# A minibinder for a GHKL domain-containing protein

The target was a GHKL domain-containing protein from Flavonifractor plautii.

Target sequence: MFAFQFAKIIVPYQYPNELIDGGEFLNQLLYEECTELESEGFLVKQIPMFNSGYFCRLHIGDIRRSFDNIFSNLRKYADPKIPIVITEKEQQNQICVMIENYKSKQPLKTASHKIGLMTIQTLVEQNGGSVNIEHDITKFSIEILLPVMQVPDCNSDI

Starting binder sequence: SVDALMRGARGNPEKSRIFARFILARTRMLDTIERAQESGLDPRKNPRVRRQAATVRALARRLLQ

Folding the sequences together gives this model.
Amino acid sequence: MFAFQFAKIIVPYQYPNELIDGGEFLNQLLYEECTELESEGFLVKQIPMFNSGYFCRLHIGDIRRSFDNIFSNLRKYADPKIPIVITEKEQQNQICVMIENYKSKQPLKTASHKIGLMTIQTLVEQNGGSVNIEHDITKFSIEILLPVMQVPDCNSDI
Amino acid sequence: SVDALMRGARGNPEKSRIFARFILARTRMLDTIERAQESGLDPRKNPRVRRQAATVRALARRLLQ
Repeated sequence: MFAFQFAKIIVPYQYPNELIDGGEFLNQLLYEECTELESEGFLVKQIPMFNSGYFCRLHIGDIRRSFDNIFSNLRKYADPKIPIVITEKEQQNQICVMIENYKSKQPLKTASHKIGLMTIQTLVEQNGGSVNIEHDITKFSIEILLPVMQVPDCNSDI
Repeated sequence: SVDALMRGARGNPEKSRIFARFILARTRMLDTIERAQESGLDPRKNPRVRRQAATVRALARRLLQ
């Protein structure tokens, strides 16, 4: 496998969205994000994991950026002494990730949360998903819902 | 192609996990390429792109096994 195969791999990925196993994708994305966060001294509790077979049509870059923004906010605002809780749920027509943290007692005063949350919402909604945010004085919760597509064999007659 | 790798992983949980790693790594590489191009630099000579491409290549090779 020489330069020919290398060139095929590095050629920019052609838009539009890809049909992928959304459960396996989110499992890997969350694993990568949580591993990085734990290396920085945060506590993370992630249970349960998604099963295979939940296919989603996603712009991978948008969803990755959405979760990068979510985890950036965790670094800025979460209390590192209390576990961040990640809940994963599978339904017939959607998969759901809920991420819940306790707020830092002395939160960092950084760039606006609202712009970051709007960016997350915009990117998720452009992919047919939705974002639910709940918070009070002690806790913050963000829920990402992504639609699950019908059987991926719609092009099987090719 | 990416579609061929995805189809080859379908129905195989281990390959589906490797594919998820592959597509995420590829997305990060493409972001780095885009930033290099926006800066007027040749992405093929960018050390970070080269490192990311090696990771992407290794994951693709595992998918083909």

All structures and binding outcomes here were predicted by computer, and none was tested by experiment.

## The binder's loop and second helix

The starting binder served as the first template, the best design so far against which a mutant was judged. A20→P replaced an alanine in its helix 2 that lay against the target's Q28. The mutation was predicted to diminish binding sharply, and no reliable binding pose emerged. Proline lacks the amide hydrogen needed for helical hydrogen bonding, so it probably distorted this stretch.

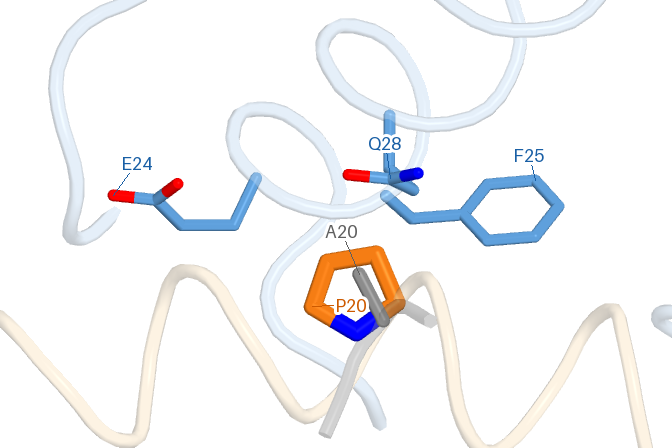
A20→P laid onto the template's pose near E24, F25 and Q28, with the old side chain gray, the new one orange and target residues blue. Each close-up shows one of several predicted models, with close polar atoms joined by dashes; the description keeps to bonds found in a majority of the models.

R10→I changed a loop arginine that rested on the target's F55. This mutant was far more likely to bind, by the model, and became the template. Isoleucine kept the F55 contact, while the binder's F19 reached the target's I20 and its T27 moved from the target's R64 to G61. A compact hydrocarbon probably suited the aromatic neighbor better than a flexible, charged chain.

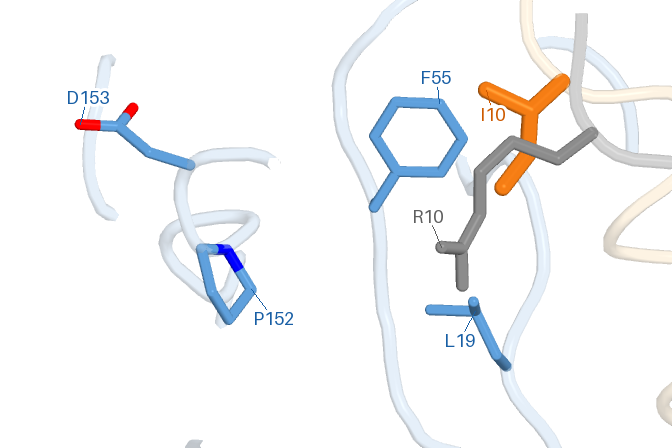
R10→I beside the target's L19, F55, P152 and D153.

S16→A + A20→G trimmed helix 2 residues that touched the target's E24 and Q28, respectively. The pair was predicted to be very harmful, leaving the binder without a credible placement. Glycine may have loosened the helix, though the loss of the serine hydroxyl could also have mattered.

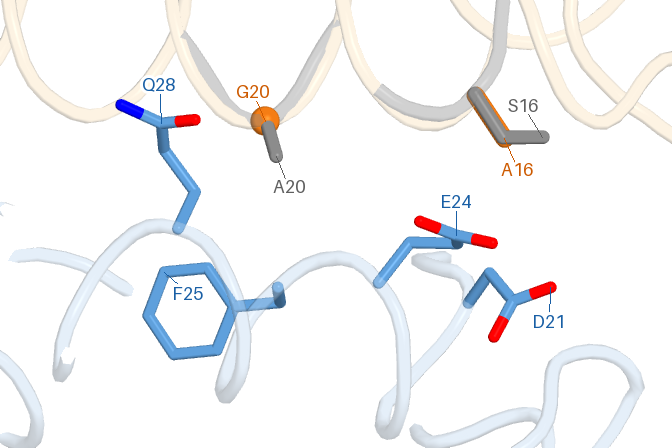
S16→A + A20→G laid onto the template's pose near the target's D21, E24, F25 and Q28.

I10→R + D31→I altered the loop residue on the target's F55 and a helix 2 aspartate salt-bridged to the target's R64 and R65. By the model, the mutant was much less likely to bind, and its pose was uncertain. Restoring arginine undid the earlier gain, and isoleucine could not balance the target's positive charges, but the share of each mutation was unknown.

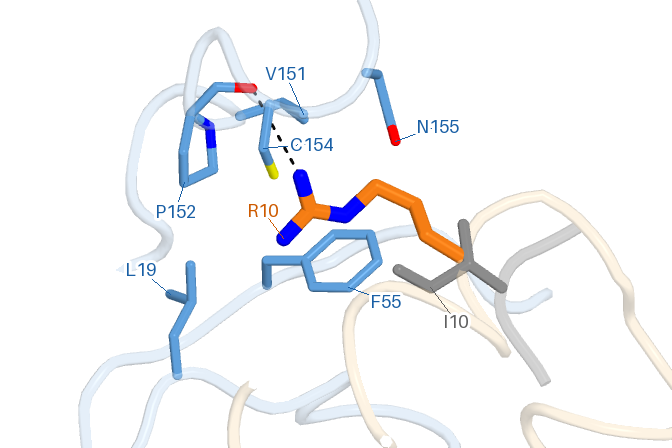
I10→R among the target's L19, F55, P152 and C154.

## Around the target's Q28 and R64

In helix 2, R21→K + T27→S replaced an arginine lying on the target's Q28 and a threonine against its I60 and G61. Together they were predicted to boost binding, and both entered the template. K21 stayed on Q28, while S27 packed against the target's R64 and hydrogen-bonded to it. That bond may have helped, although neither mutation was tested alone.

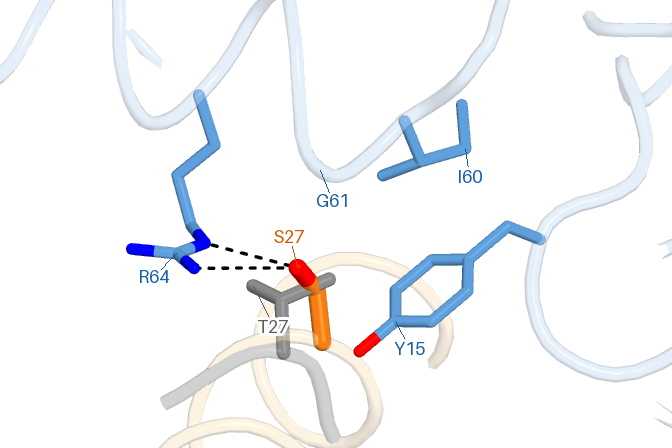
T27→S with the target's Y15, I60, G61 and R64.

I10→L + K21→R exchanged the loop isoleucine, which now only grazed the target's C154, and the lysine on the target's Q28. The combination was predicted to be harmless but no improvement, so the template stood. L10 nestled against the target's L19 and F55, and R21 kept the Q28 contact. The loop apparently accepted either branched hydrocarbon, and position 21 either long, basic side chain.

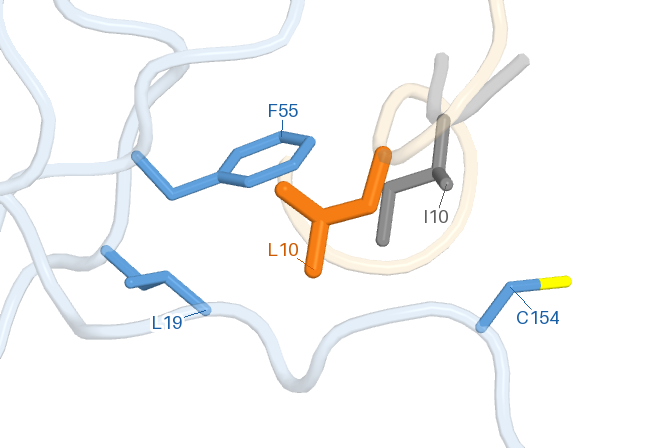
I10→L near the target's L19, F55 and C154.

S16→K + R28→I involved the serine on the target's E24 and a helix 2 arginine that formed a salt bridge with the target's E32 while lying against the like-charged R64. A steep fall in binding was predicted, and the model found no convincing pose. Isoleucine could not pair with E32, and lysine may have been too long for position 16 despite the acid nearby.

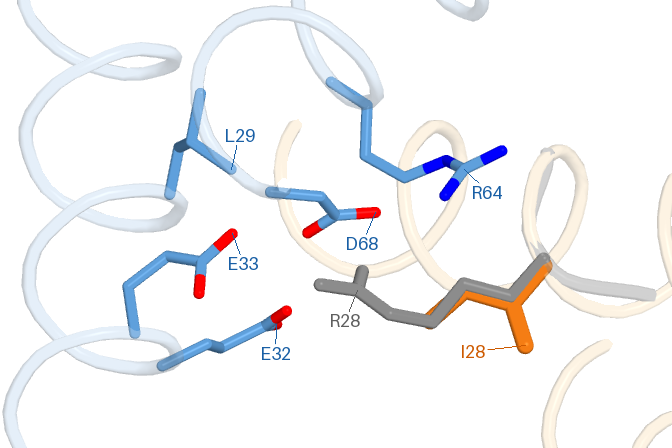
R28→I laid onto the template's pose near the target's L29, E32, R64 and D68.

F19→T + R28→A removed the helix 2 ring that rested on the target's I20, along with the arginine paired with its E32. This mutant was less likely to bind, by the model. T19 made no lasting contact, and A28 only brushed the target's R64. The binder shifted: its S16 and A20 left the target's E24 and Q28, while its D3 bonded to the target's R57 and L19 backbone. Any relief of repulsion from R64 apparently failed to repay the lost salt bridge and packing.

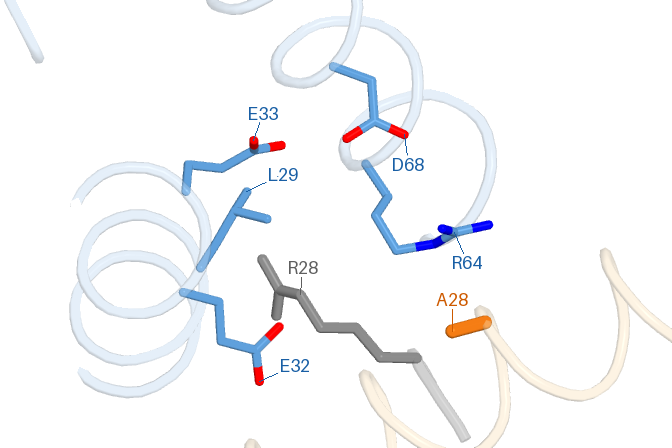
R28→A beside the target's L29, E32, R64 and D68.

## The patch at the target's F25 and I60

F19→L + L24→V shrank the residue on the target's I20 and a helix 2 leucine set among the target's F25, Q28, L29 and R64. Predicted binding was essentially unchanged, and the template was kept. The binder's L19 lost steady contact, but V24 still covered F25, Q28 and L29, reached the target's E32, and hydrogen-bonded to R64 through its backbone. The pose shifted much as in the previous mutant, which hinted that losing R28 had cost more there than losing F19.

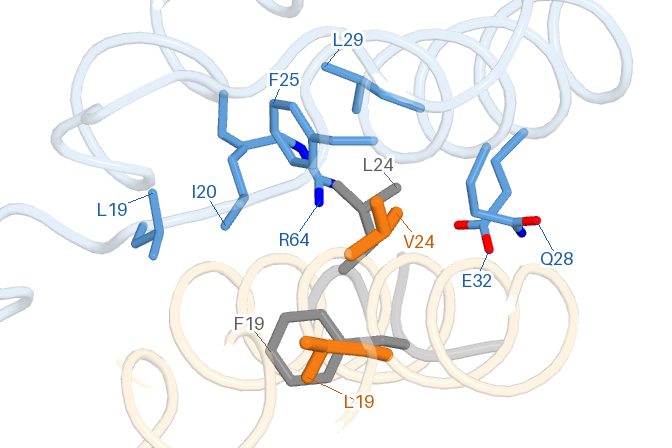
F19→L + L24→V with the target's I20, F25, Q28, L29, E32 and R64.

L24→N put an amide of similar size in place of the same leucine, amid the target's F25, Q28, L29 and R64. On its own, it was predicted to diminish binding greatly. Asparagine stayed in the patch and hydrogen-bonded to R64 and the F25 backbone, while the binder's S16 left the target's E24 and its A20 slid there from Q28. The new bonds probably could not repay the cost of stripping water from a polar group beside hydrophobic side chains.

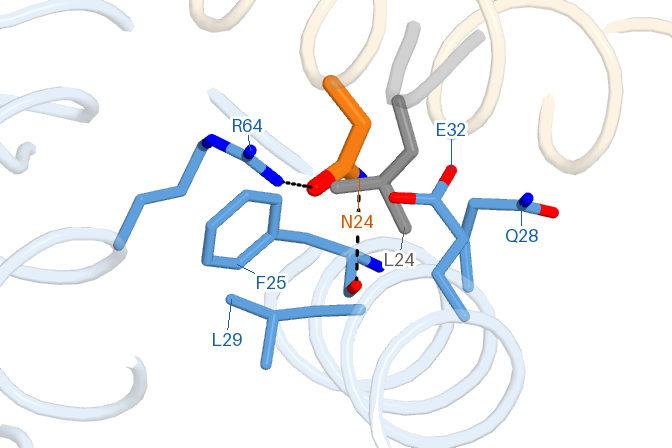
N24 replacing the binder's leucine among the target's F25, Q28, L29, E32 and R64.

V2→I + L24→H enlarged a helix 1 valine that skimmed the target's E18 and again replaced the leucine on the F25 and L29 patch. The model rated this mutant far less likely to bind and could not place it reliably. Polar histidine was the likelier cause, given the asparagine result, though V2→I was not tested separately.

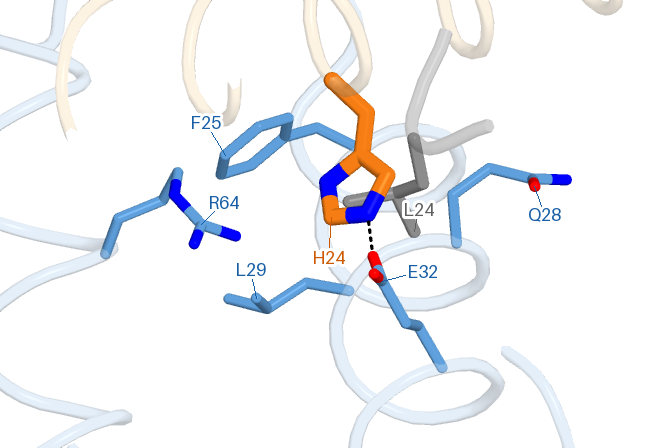
L24→H near the target's F25, Q28, L29, E32 and R64.

M6→A + S27→T shortened a helix 1 methionine lying on the target's L19 and I20 and added a methyl to the serine bonded to its R64. The pair was predicted to be harmless, without displacing the template. A6 scarcely reached L19, while T27 kept the R64 hydrogen bond and also packed on the target's I60 and G61. The binder's I10 gained the target's I20, and its I23 lost F25. The methionine seemed dispensable, and either small hydroxyl residue appeared workable at 27.

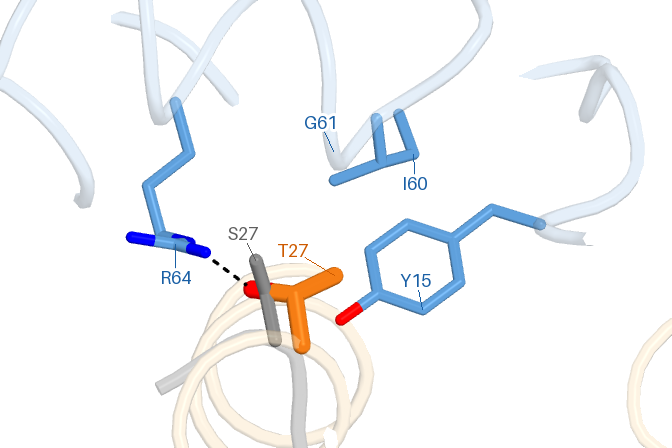
S27→T beside the target's Y15, I60, G61 and R64.

R17→Y + I23→T changed, in helix 2, an arginine in glancing contact with the target's E24 and an isoleucine packed against its F25 and I60. The predicted effect was severely harmful. The binder moved, leaving T23 on the target's I20 and Y17 only skirting E24 and Q28. Threonine probably offered too little hydrophobic surface for F25 and I60, although the charge lost at 17 may also have counted.

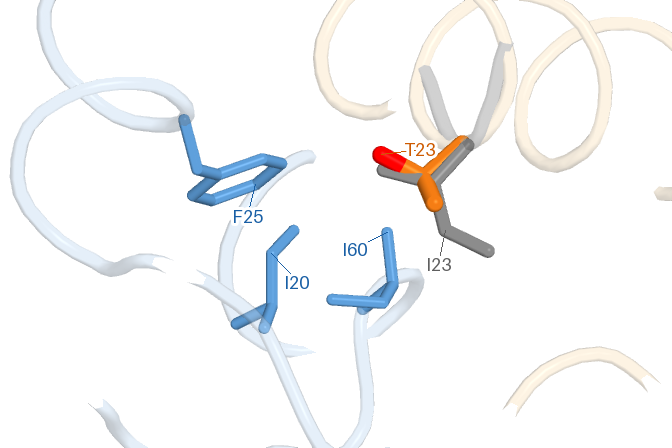
I23→T near the target's I20, F25 and I60, with the old binder laid onto the new pose.

## The flanks of the interface and the contact with R64

R17→N + S27→Q replaced the arginine at the edge of the target's E24 and the serine hydrogen-bonded to its R64. Binding was predicted to diminish heavily, with no dependable pose. Glutamine may have been too long for a site that accommodated serine and threonine, and asparagine gave up the attraction to E24.

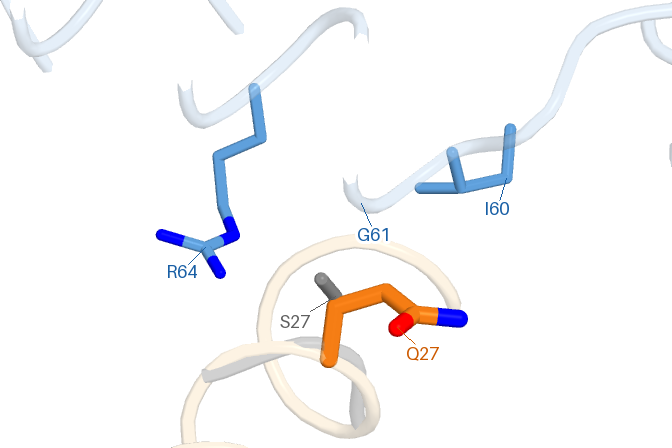
S27→Q laid onto the template's pose near the target's I60, G61 and R64.

V2→H + R17→N altered residues that lightly touched the target's E18 and E24, respectively. This mutant was much less likely to bind, by the model. In a shifted pose, H2 packed on E18 and hydrogen-bonded to the target's L19 backbone, the binder's R26 paired with E18, and N17 made only faint contacts. These contacts did not explain the decline. Every mutant lacking R17 had fared badly, however, suggesting that its charge mattered.

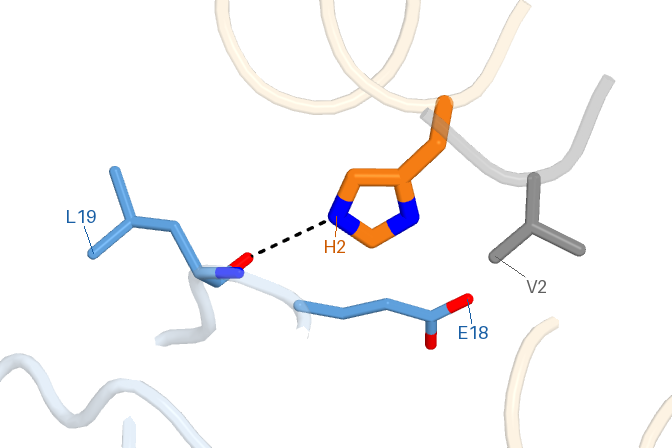
V2→H beside the target's E18 and L19.

M6→A + R57→L replaced the methionine on the target's L19 and I20 and the binder's helix 3 arginine, which had no consistent partner on the target. The pair was predicted to be helpful and was carried into the template. A6 again only grazed L19, but L57 packed on the target's F2, and the binder's P13 met the target's S52. Since M6→A had brought no gain in its earlier pairing, the new hydrophobic contact with F2 was a plausible, though unproven, source of the benefit.

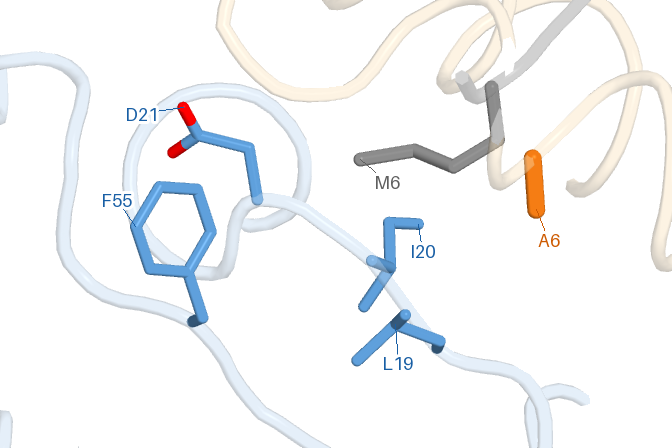
M6→A with the target's L19, I20, D21 and F55.

A20→R + S27→T changed the alanine against the target's Q28 and the serine bonded to its R64. The model predicted a large drop in binding and gave no trustworthy pose. Threonine had been tolerated at 27 before, so suspicion fell on arginine, which probably crowded the close approach to Q28.

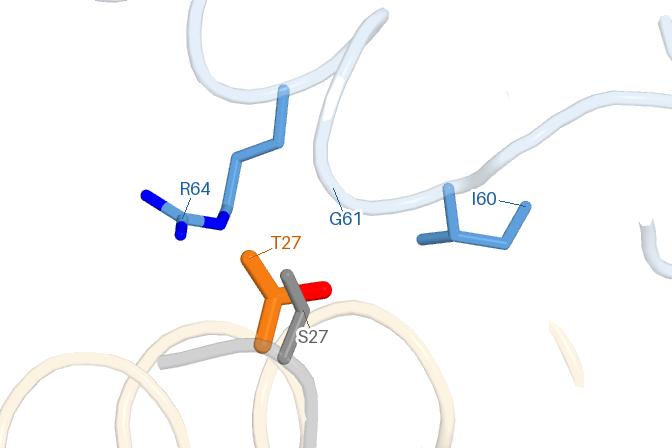
S27→T laid onto the template's pose near the target's I60, G61 and R64.

P13→M + S16→Y replaced the proline near the start of helix 2, which touched the target's S52, and the serine against the target's D21 and E24. These mutations were predicted to be strongly harmful. Y16 packed on the target's D21 and F55, M13 barely reached E24, and in the altered pose the binder's I10 lost the target's L19 and F55. The bulky ring may have pushed the loop off its patch, though removing proline could have contributed.

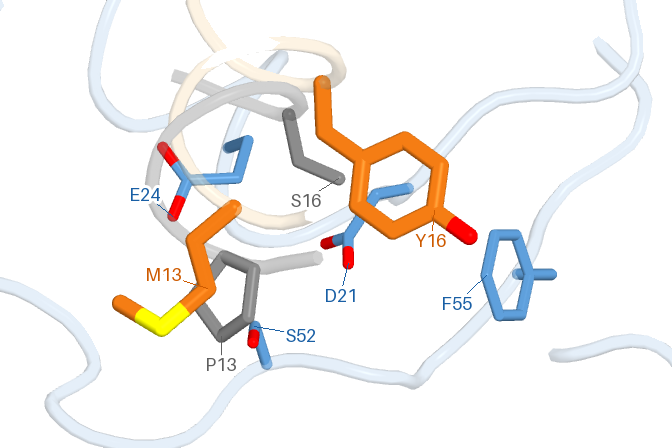
P13→M + S16→Y near the target's D21, E24, S52 and F55.

## The interface as a whole

The best design carried M6→A + R10→I + R21→K + T27→S + R57→L. By the model, it was far more likely to bind than the starting binder, and its interface was predicted with confidence.

Final binder sequence: SVDALARGAIGNPEKSRIFAKFILARSRMLDTIERAQESGLDPRKNPRVRRQAATVLALARRLLQ

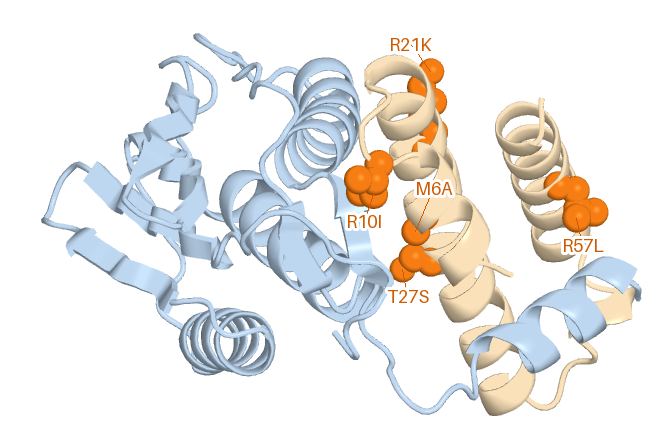
The final complex, with the target pale blue, the binder pale orange and side chains that differ from the start as orange spheres.

The predictions favored hydrophobic side chains on the target's nonpolar patches. Binder position 10 suited isoleucine or leucine against the target's L19, I20 and F55, and position 24 suited leucine, or valine in one combination, against F25 and L29. These had the clearest support from single mutations. Evidence from paired mutations also favored the binder's I23 on the target's F25 and I60, and its L57 on the target's F2.

Around this core, the predictions favored complementary charges: the binder's R17 with the target's E24, its R28 with E32 and D68, and its D31 with R64 and R65. Close approaches appeared to need small residues, with serine at binder position 16, alanine at 20, and serine or threonine at 27 for a hydrogen bond to the target's R64. Positions 6, 19 and 21 seemed more forgiving.

The predictions argued against arginine at binder position 10, proline at 20 and polar residues at 24, even when these formed new hydrogen bonds. Less directly, they disfavored glycine at 20, threonine at 23, long or bulky side chains at 16, 20 or 27, and removal of the charges at 17, 28 or 31.